User: The target is a DUF222 domain-containing protein from Micrococcaceae: MDIEKLWDRLEPETRQWLLDNPGCRILPRAVVAAITKATGAQLEQDRHGETVLSPSDCDFIRTAAHLQDAHSHKSP

The starting binder is a nanobody: QWQLVESGGGLVQAGGSLRLSCTASGFTISDYTMGWYRQTAGNEREWVAFIEDDGYIFYADSVEGRFTISRDNAKNTVYLQMNSLKPEDTAVYYCAAIEIDDSLTRLIVYWGQGTPVTVSS

The two are predicted to dock like this:
Amino acid sequence: MDIEKLWDRLEPETRQWLLDNPGCRILPRAVVAAITKATGAQLEQDRHGETVLSPSDCDFIRTAAHLQDAHSHKSP
Amino acid sequence: QWQLVESGGGLVQAGGSLRLSCTASGFTISDYTMGWYRQTAGNEREWVAFIEDDGYIFYADSVEGRFTISRDNAKNTVYLQMNSLKPEDTAVYYCAAIEIDDSLTRLIVYWGQGTPVTVSS
């Protein structure tokens, strides 16, 4: 999967789940379904319906999480 | 109304074991991905383990080999067996259920109230 190419087409809740669960390389079925429905992408799935993020997908998500923290800064 | 209630938390010495339980009411866990998260003081909540409706399981690297998630659909309950506990495992542990809305695009996460676990050195 190339999550970077799909990122802007994801629903906000799906993007937020990925940002909140950066160490979860195996995507639960609900997450895969949300990505597929929002993007139309045909994700490679195992026999349980889950997709495994590549190391580069994990790196992209980690970077996006850092950028979210910098932009959504929590300080009043 | 839908609830997740965790129990089994407490104080344990390093190297010890605890078993957490999470019982659902108002919905049937058999249809959902169930999971455990934990939150240490001053940090974001992090995932620990997931179990799919058919019993497929995956773990965070930091707990794999030490923690075991299981489900008992007849009791509407999910368990987390925590062995070889370390001080770093000290956290509030939360049960979660992951749902997707009718449009299959929006994720919804239901949370329990949390059960505190303290691992002393």

Where do they meet?

Reply: The binder's F50, F58, I98 and L107 cover a largely nonpolar patch around target W17, C24, P28 and A30. Its acidic CDR2 residues E52, D53 and D54 surround target R29, while framework Y37 hydrogen-bonds to target N21. Numbering is sequential along each chain, not by an antibody scheme. All structures and binding effects here are computed, not measured.

User: What does E52→D + S103→R do?

Reply: E52 hydrogen-bonds to the backbone of target R29, and S103 in CDR3 grazes target K37. The step is predicted to be very harmful, leaving no reliable pose. Shorter aspartate may miss that backbone, though the arginine could also contribute.

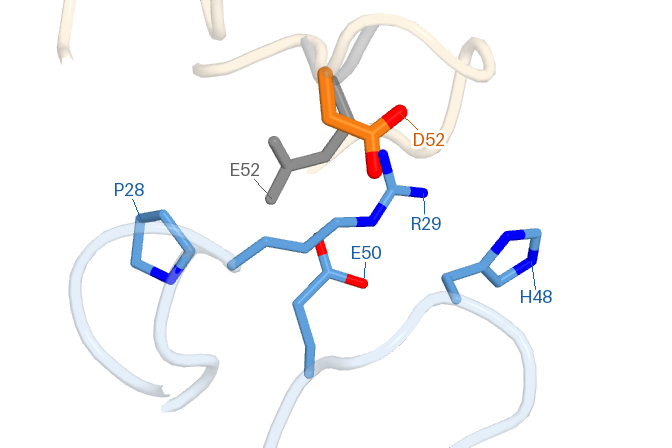
E52→D is overlaid on the earlier pose, with the old side chain gray, the new one orange, and target P28, R29, H48 and E50 blue. In every panel, a dashed line is a polar contact in that particular model; the discussion ignores those that don't recur across predictions.

User: And F50→I + Y56→L + R106→K?

Reply: In CDR2, F50 rests on target W17, C24 and P28, and Y56 on target H48 and E50; R106 in CDR3 meets target E13. Predicted binding diminishes sharply, with no convincing placement. Losing two broad aromatic surfaces is a plausible cause.

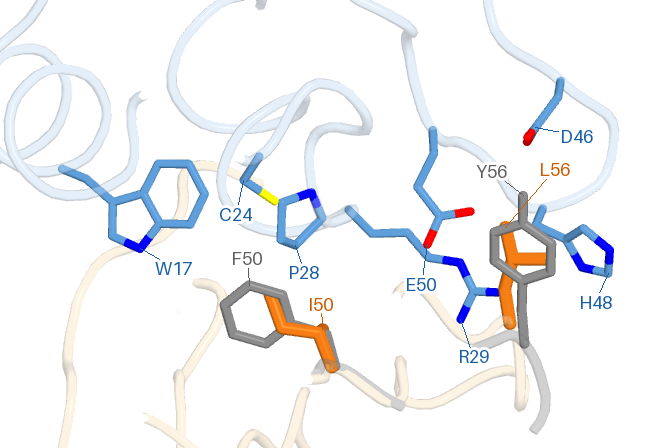
Y56→L + F50→I is overlaid on the earlier pose near target W17, C24, H48 and E50.

User: What about E99→L?

Reply: E99 in CDR3 has no lasting target contact. The edit is predicted to be helpful, so this variant becomes the reference, the design that further edits build on. Leucine only brushes target A30, so the gain may come from removing a charge beside a nonpolar patch.

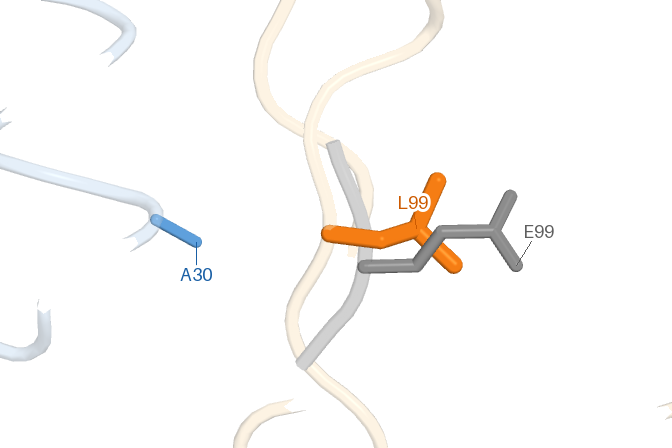
E99→L is shown with target A30.

User: D53→H + L107→I?

Reply: D53 forms a salt bridge with target R29, and L107 in CDR3 nestles among target T14, W17, A30, V31 and A34. The variant is far inferior by the score and cannot be placed reliably. The lost charge or isoleucine's branching near the backbone could be responsible.

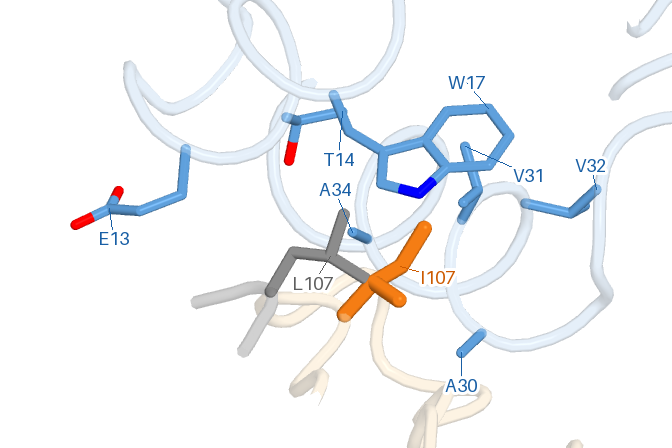
L107→I is overlaid on the earlier pose among target W17, A30 and V31.

User: How does D31→T + I100→L fare?

Reply: D31 in CDR1 makes no steady contact, while I100 in CDR3 lies against target A33 and A34. The pair is predicted to boost binding and is carried forward. L100 meets target A30 and A34, and binder E44 no longer sits near the like-charged target D20, though T105 loses target K37. Leucine may suit this helix better, but neither edit is tested alone.

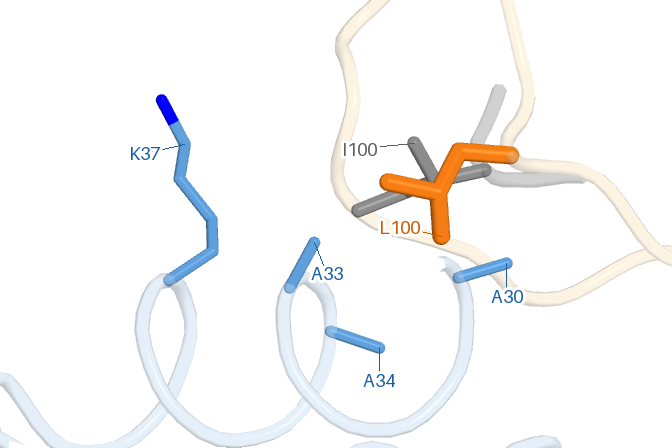
I100→L is shown beside target A30, A33 and A34.

User: F58→L + I98→T + L107→F?

Reply: F58 in CDR2 covers target C24, I26 and P28; I98 and L107 in CDR3 both touch target W17. This step is predicted to be strongly harmful, and no dependable complex emerges. It may thin the nonpolar packing at 58 and 98 while crowding it at 107.

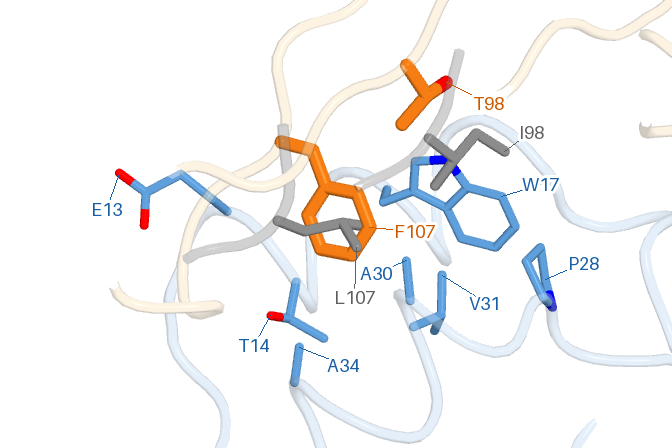
L107→F + I98→T is shown with target W17, P28, A30 and V31.

User: F58→Y + L104→V + T105→R?

Reply: F58 covers that same target loop, while in CDR3, L104 skims target K37 and T105 touches target E11. By the score, the result is far inferior. Y58 shifts to target I26 and E50, V104 loses contact, and R105 hydrogen-bonds to the backbone of target K37. Other polar contacts form, but D53 loses its salt bridge to target R29, which may outweigh them.

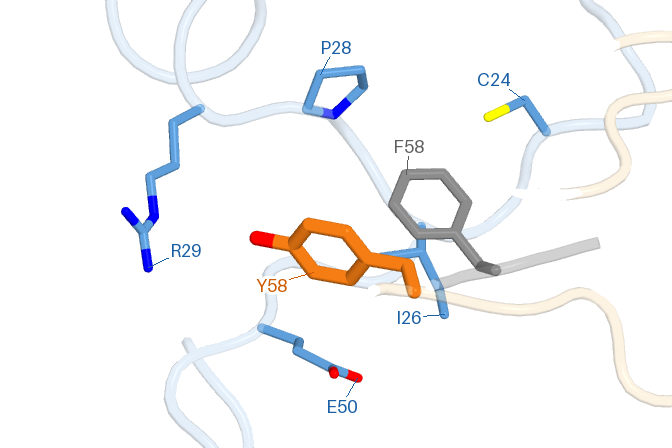
F58→Y is shown beside target C24, I26, P28 and E50.

User: What happens with E52→I alone?

Reply: E52 holds the backbone of target R29 but lies near the like-charged target E50. Replacing it is predicted to diminish binding greatly, and the pose becomes uncertain. The hydrogen bond probably matters more than any repulsion relieved.

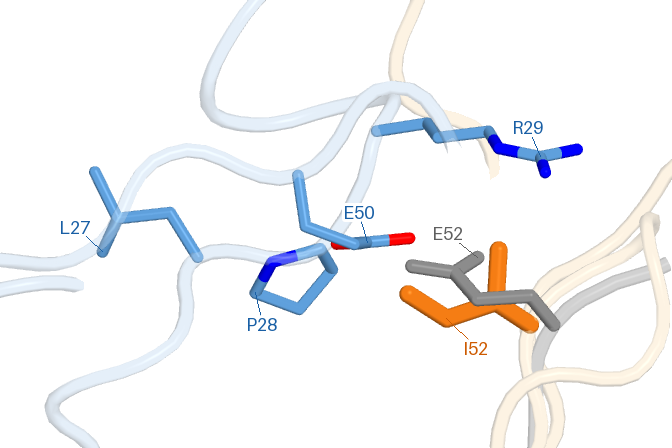
E52→I is overlaid on the earlier pose near target R29 and E50.

User: F50→I + D54→N + L107→V?

Reply: F50 and L107 both lean on target W17, and D54 pairs with target R29. The combination is predicted to be very harmful, with no trustworthy pose. Shrinking two nonpolar side chains while neutralizing an acid likely weakens both parts of the site.

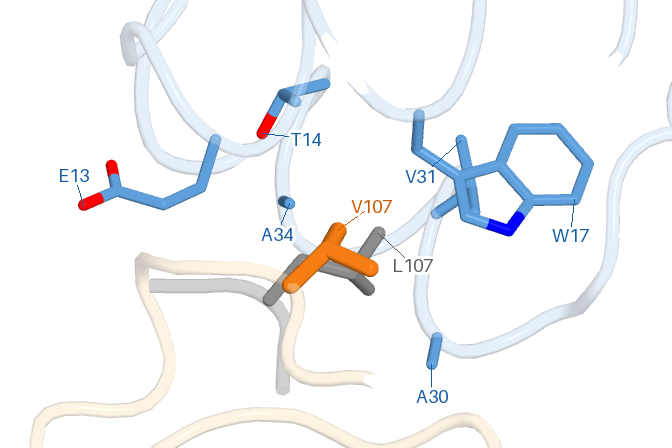
L107→V is shown among target T14, W17, A30 and V31.

User: D54→S + I57→T + T105→R?

Reply: D54 bridges to target R29, I57 in CDR2 has no stable target partner, and T105 meets target E11. This variant is much inferior by the score and lacks a credible placement. Serine cannot keep the salt bridge, though arginine at 105, also present in an earlier losing step, may share the blame.

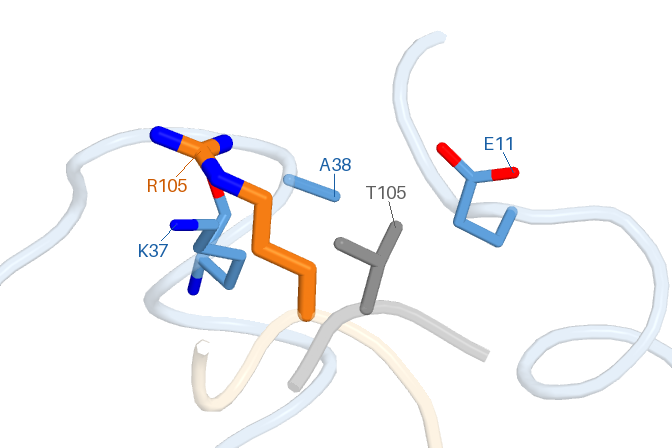
T105→R is overlaid on the earlier pose near target E11 and K37.

User: What about T33→L + F58→Y + I98→V?

Reply: T33 in CDR1 grazes target P28 and R29, F58 covers target C24, I26 and P28, and I98 touches target W17. The step is predicted to be helpful and gives the new reference. L33 and Y58 both press on target P28, V98 only brushes target W17, and Y56 gains a hydrogen bond to target E50. Closer packing around the proline may help, and tyrosine at 58 is evidently tolerable here.

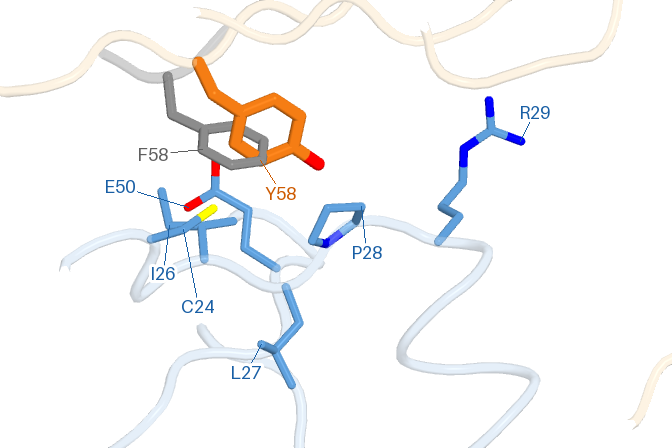
F58→Y is shown with target I26, P28 and E50.

User: Y58→F + V98→I?

Reply: Y58 sits on target I26 and P28, and V98 just reaches target W17. Reverting both is predicted to be harmless but no gain, so the reference stands. F58 adds target C24 and L27, while I98 stays marginal, suggesting that the tyrosine hydroxyl is dispensable.

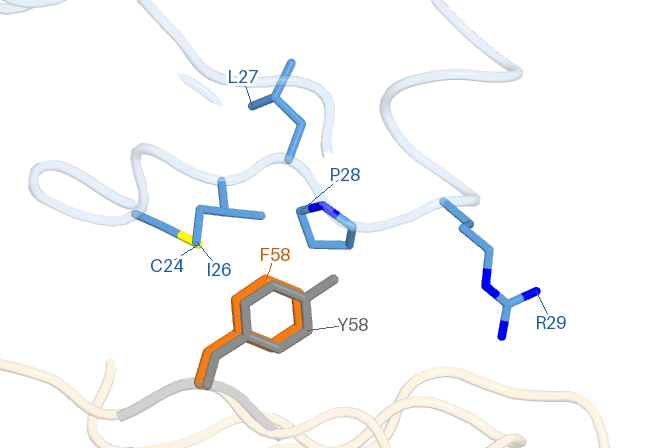
Y58→F is shown beside target C24, I26, L27 and P28.

User: L33→T + Y58→F?

Reply: Both old residues contact target P28. Predicted binding is about unchanged, and the reference stays. T33 touches the target only lightly, F58 adds target C24, and F50 regains target P28, while Y56 loses its hydrogen bond. These shifts may cancel out.

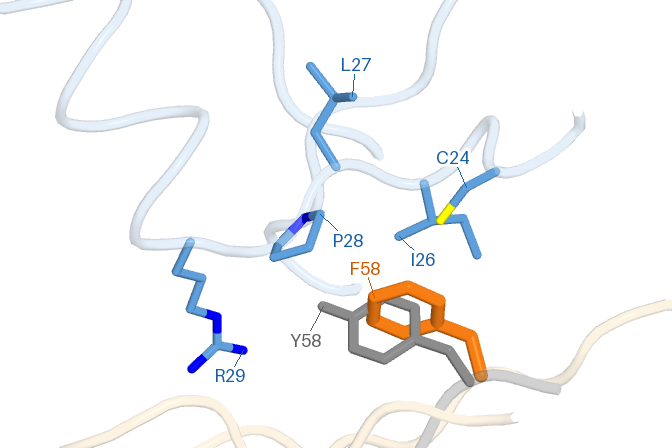
Y58→F is shown with target C24, I26 and P28.

User: F50→V + D53→E?

Reply: F50 lies on target W17 and C24, and D53 pairs with target R29. The edits are predicted to diminish binding severely, leaving the pose unresolved. Charge is preserved, so the missing ring or the longer acid is the likely problem.

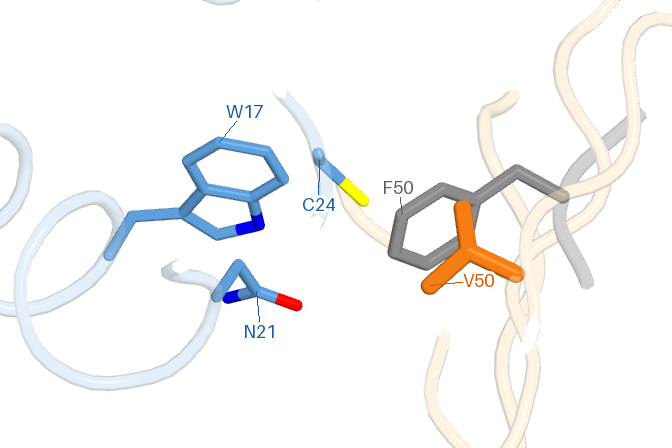
F50→V is shown near target W17, N21 and C24.

User: E52→I + Y58→W + S103→Q?

Reply: E52 bonds to the backbone of target R29, Y58 covers target I26 and P28, and S103 skims target K37. The variant is far inferior by the score, with no reliable arrangement. E52→I did similar damage alone, so this says little about the other edits.

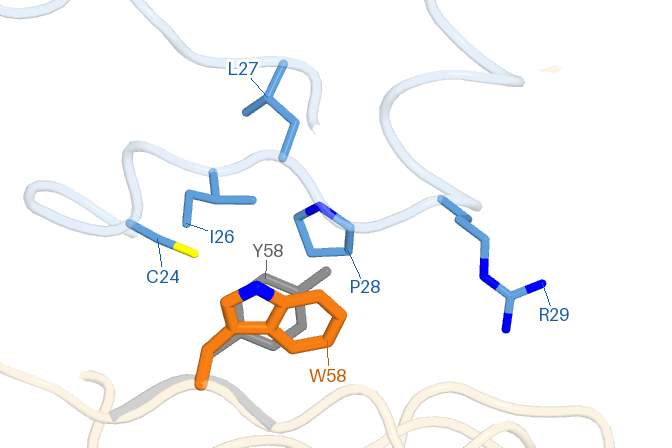
Y58→W is overlaid on the earlier pose beside target I26 and P28.

User: L33→T + I57→T + Y58→F?

Reply: L33 and Y58 touch target P28, while I57 has no steady contact. This step is predicted to boost binding and becomes the reference. T33 and F58 keep target P28, and F50 regains it. Since the other two edits were neutral together, I57→T appears to make the difference. T57 has no lasting target contact either, so the contacts do not explain why.

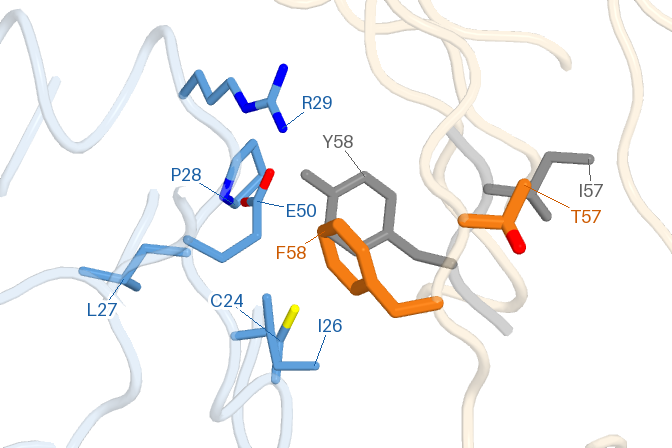
Y58→F + I57→T is shown with target C24, I26 and P28.

User: D54→E + Y56→P + T105→A?

Reply: D54 pairs with target R29, Y56 rests on target H48 and E50, and T105 meets target E11. The set is predicted to be highly harmful, and no clear pose remains. Proline removes the aromatic ring and may distort CDR2, though its effect is not isolated.

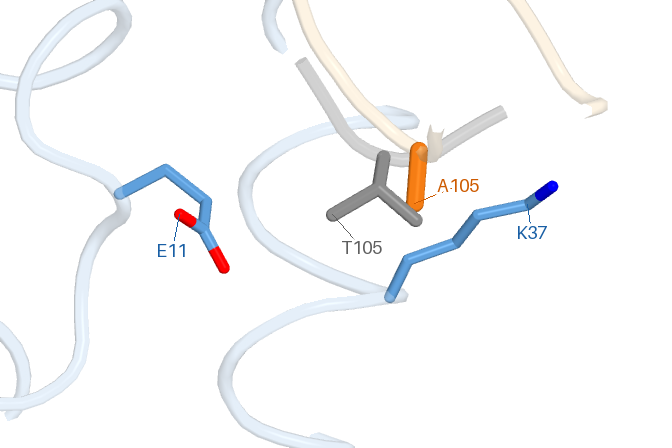
T105→A is shown near target E11 and K37.

User: F50→H + Y56→G + L107→F?

Reply: F50 covers target W17, C24 and P28, Y56 meets target H48 and E50, and L107 fits against target W17, A30 and V31. Predicted binding diminishes steeply, without a dependable placement. Added polarity, a deleted side chain and extra bulk could each disturb the packing.

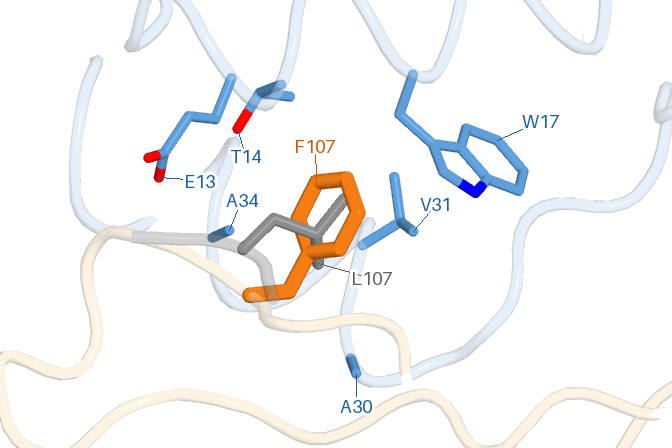
L107→F is shown among target W17, A30 and V31.

User: Y56→F + L107→F?

Reply: Y56 and L107 start from those same contacts. The pair is far inferior to the reference by the score. F56 keeps its partners and adds target I26; F107 gains target T14 and A34 but loses A30, and binder F58 slips off target P28. The larger ring at 107 may displace the binder, or the hydroxyl at 56 may matter.

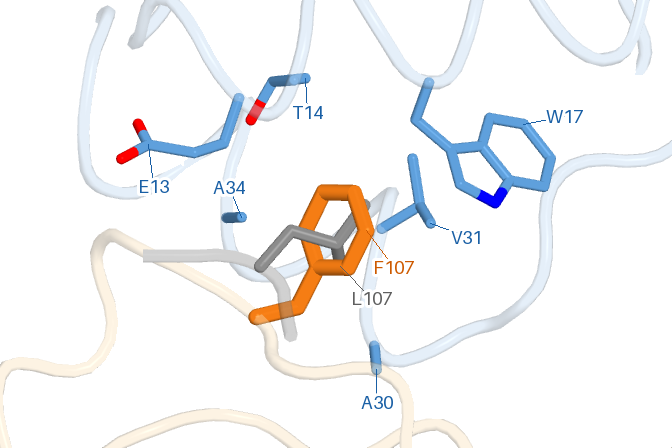
L107→F is shown with target T14, W17, V31 and A34.

User: Which design is best overall?

Reply: The one carrying D31→T + I57→T + I98→V + E99→L + I100→L, far superior to the start by the score, with a confidently predicted interface: QWQLVESGGGLVQAGGSLRLSCTASGFTISTYTMGWYRQTAGNEREWVAFIEDDGYTFYADSVEGRFTISRDNAKNTVYLQMNSLKPEDTAVYYCAAVLLDDSLTRLIVYWGQGTPVTVSS

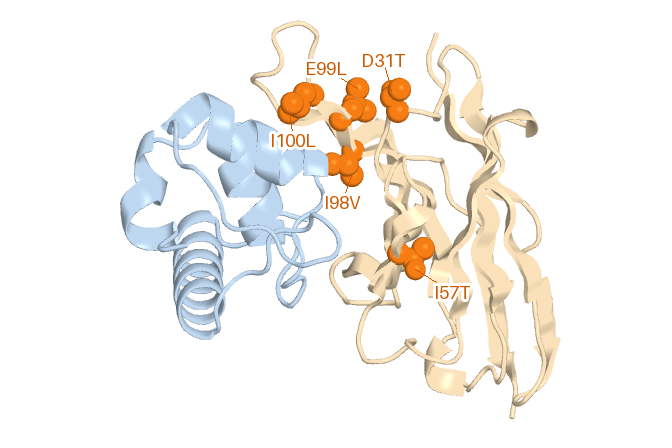
The final complex shows the target in pale blue and the binder in pale orange, with side chains that differ from the start as orange spheres.

User: What does this target want from a binder?

Reply: The predictions favor an acidic cluster around target R29, with glutamate at binder position 52 reaching its backbone and aspartates at 53 and 54 forming salt bridges. They also favor binder F50 and L107 against target W17, Y56 against target H48 and E50, and phenylalanine or tyrosine at 58 over target I26 and P28. Leucine suits binder position 99 and threonine suits 57, while L100 and T31 are supported only as a pair.

They disfavor isoleucine at 52, and combinations that alter the acids, replace F50 or Y56, reshape L107 or put arginine at 105. Of those warnings, only E52→I rests on an edit made alone.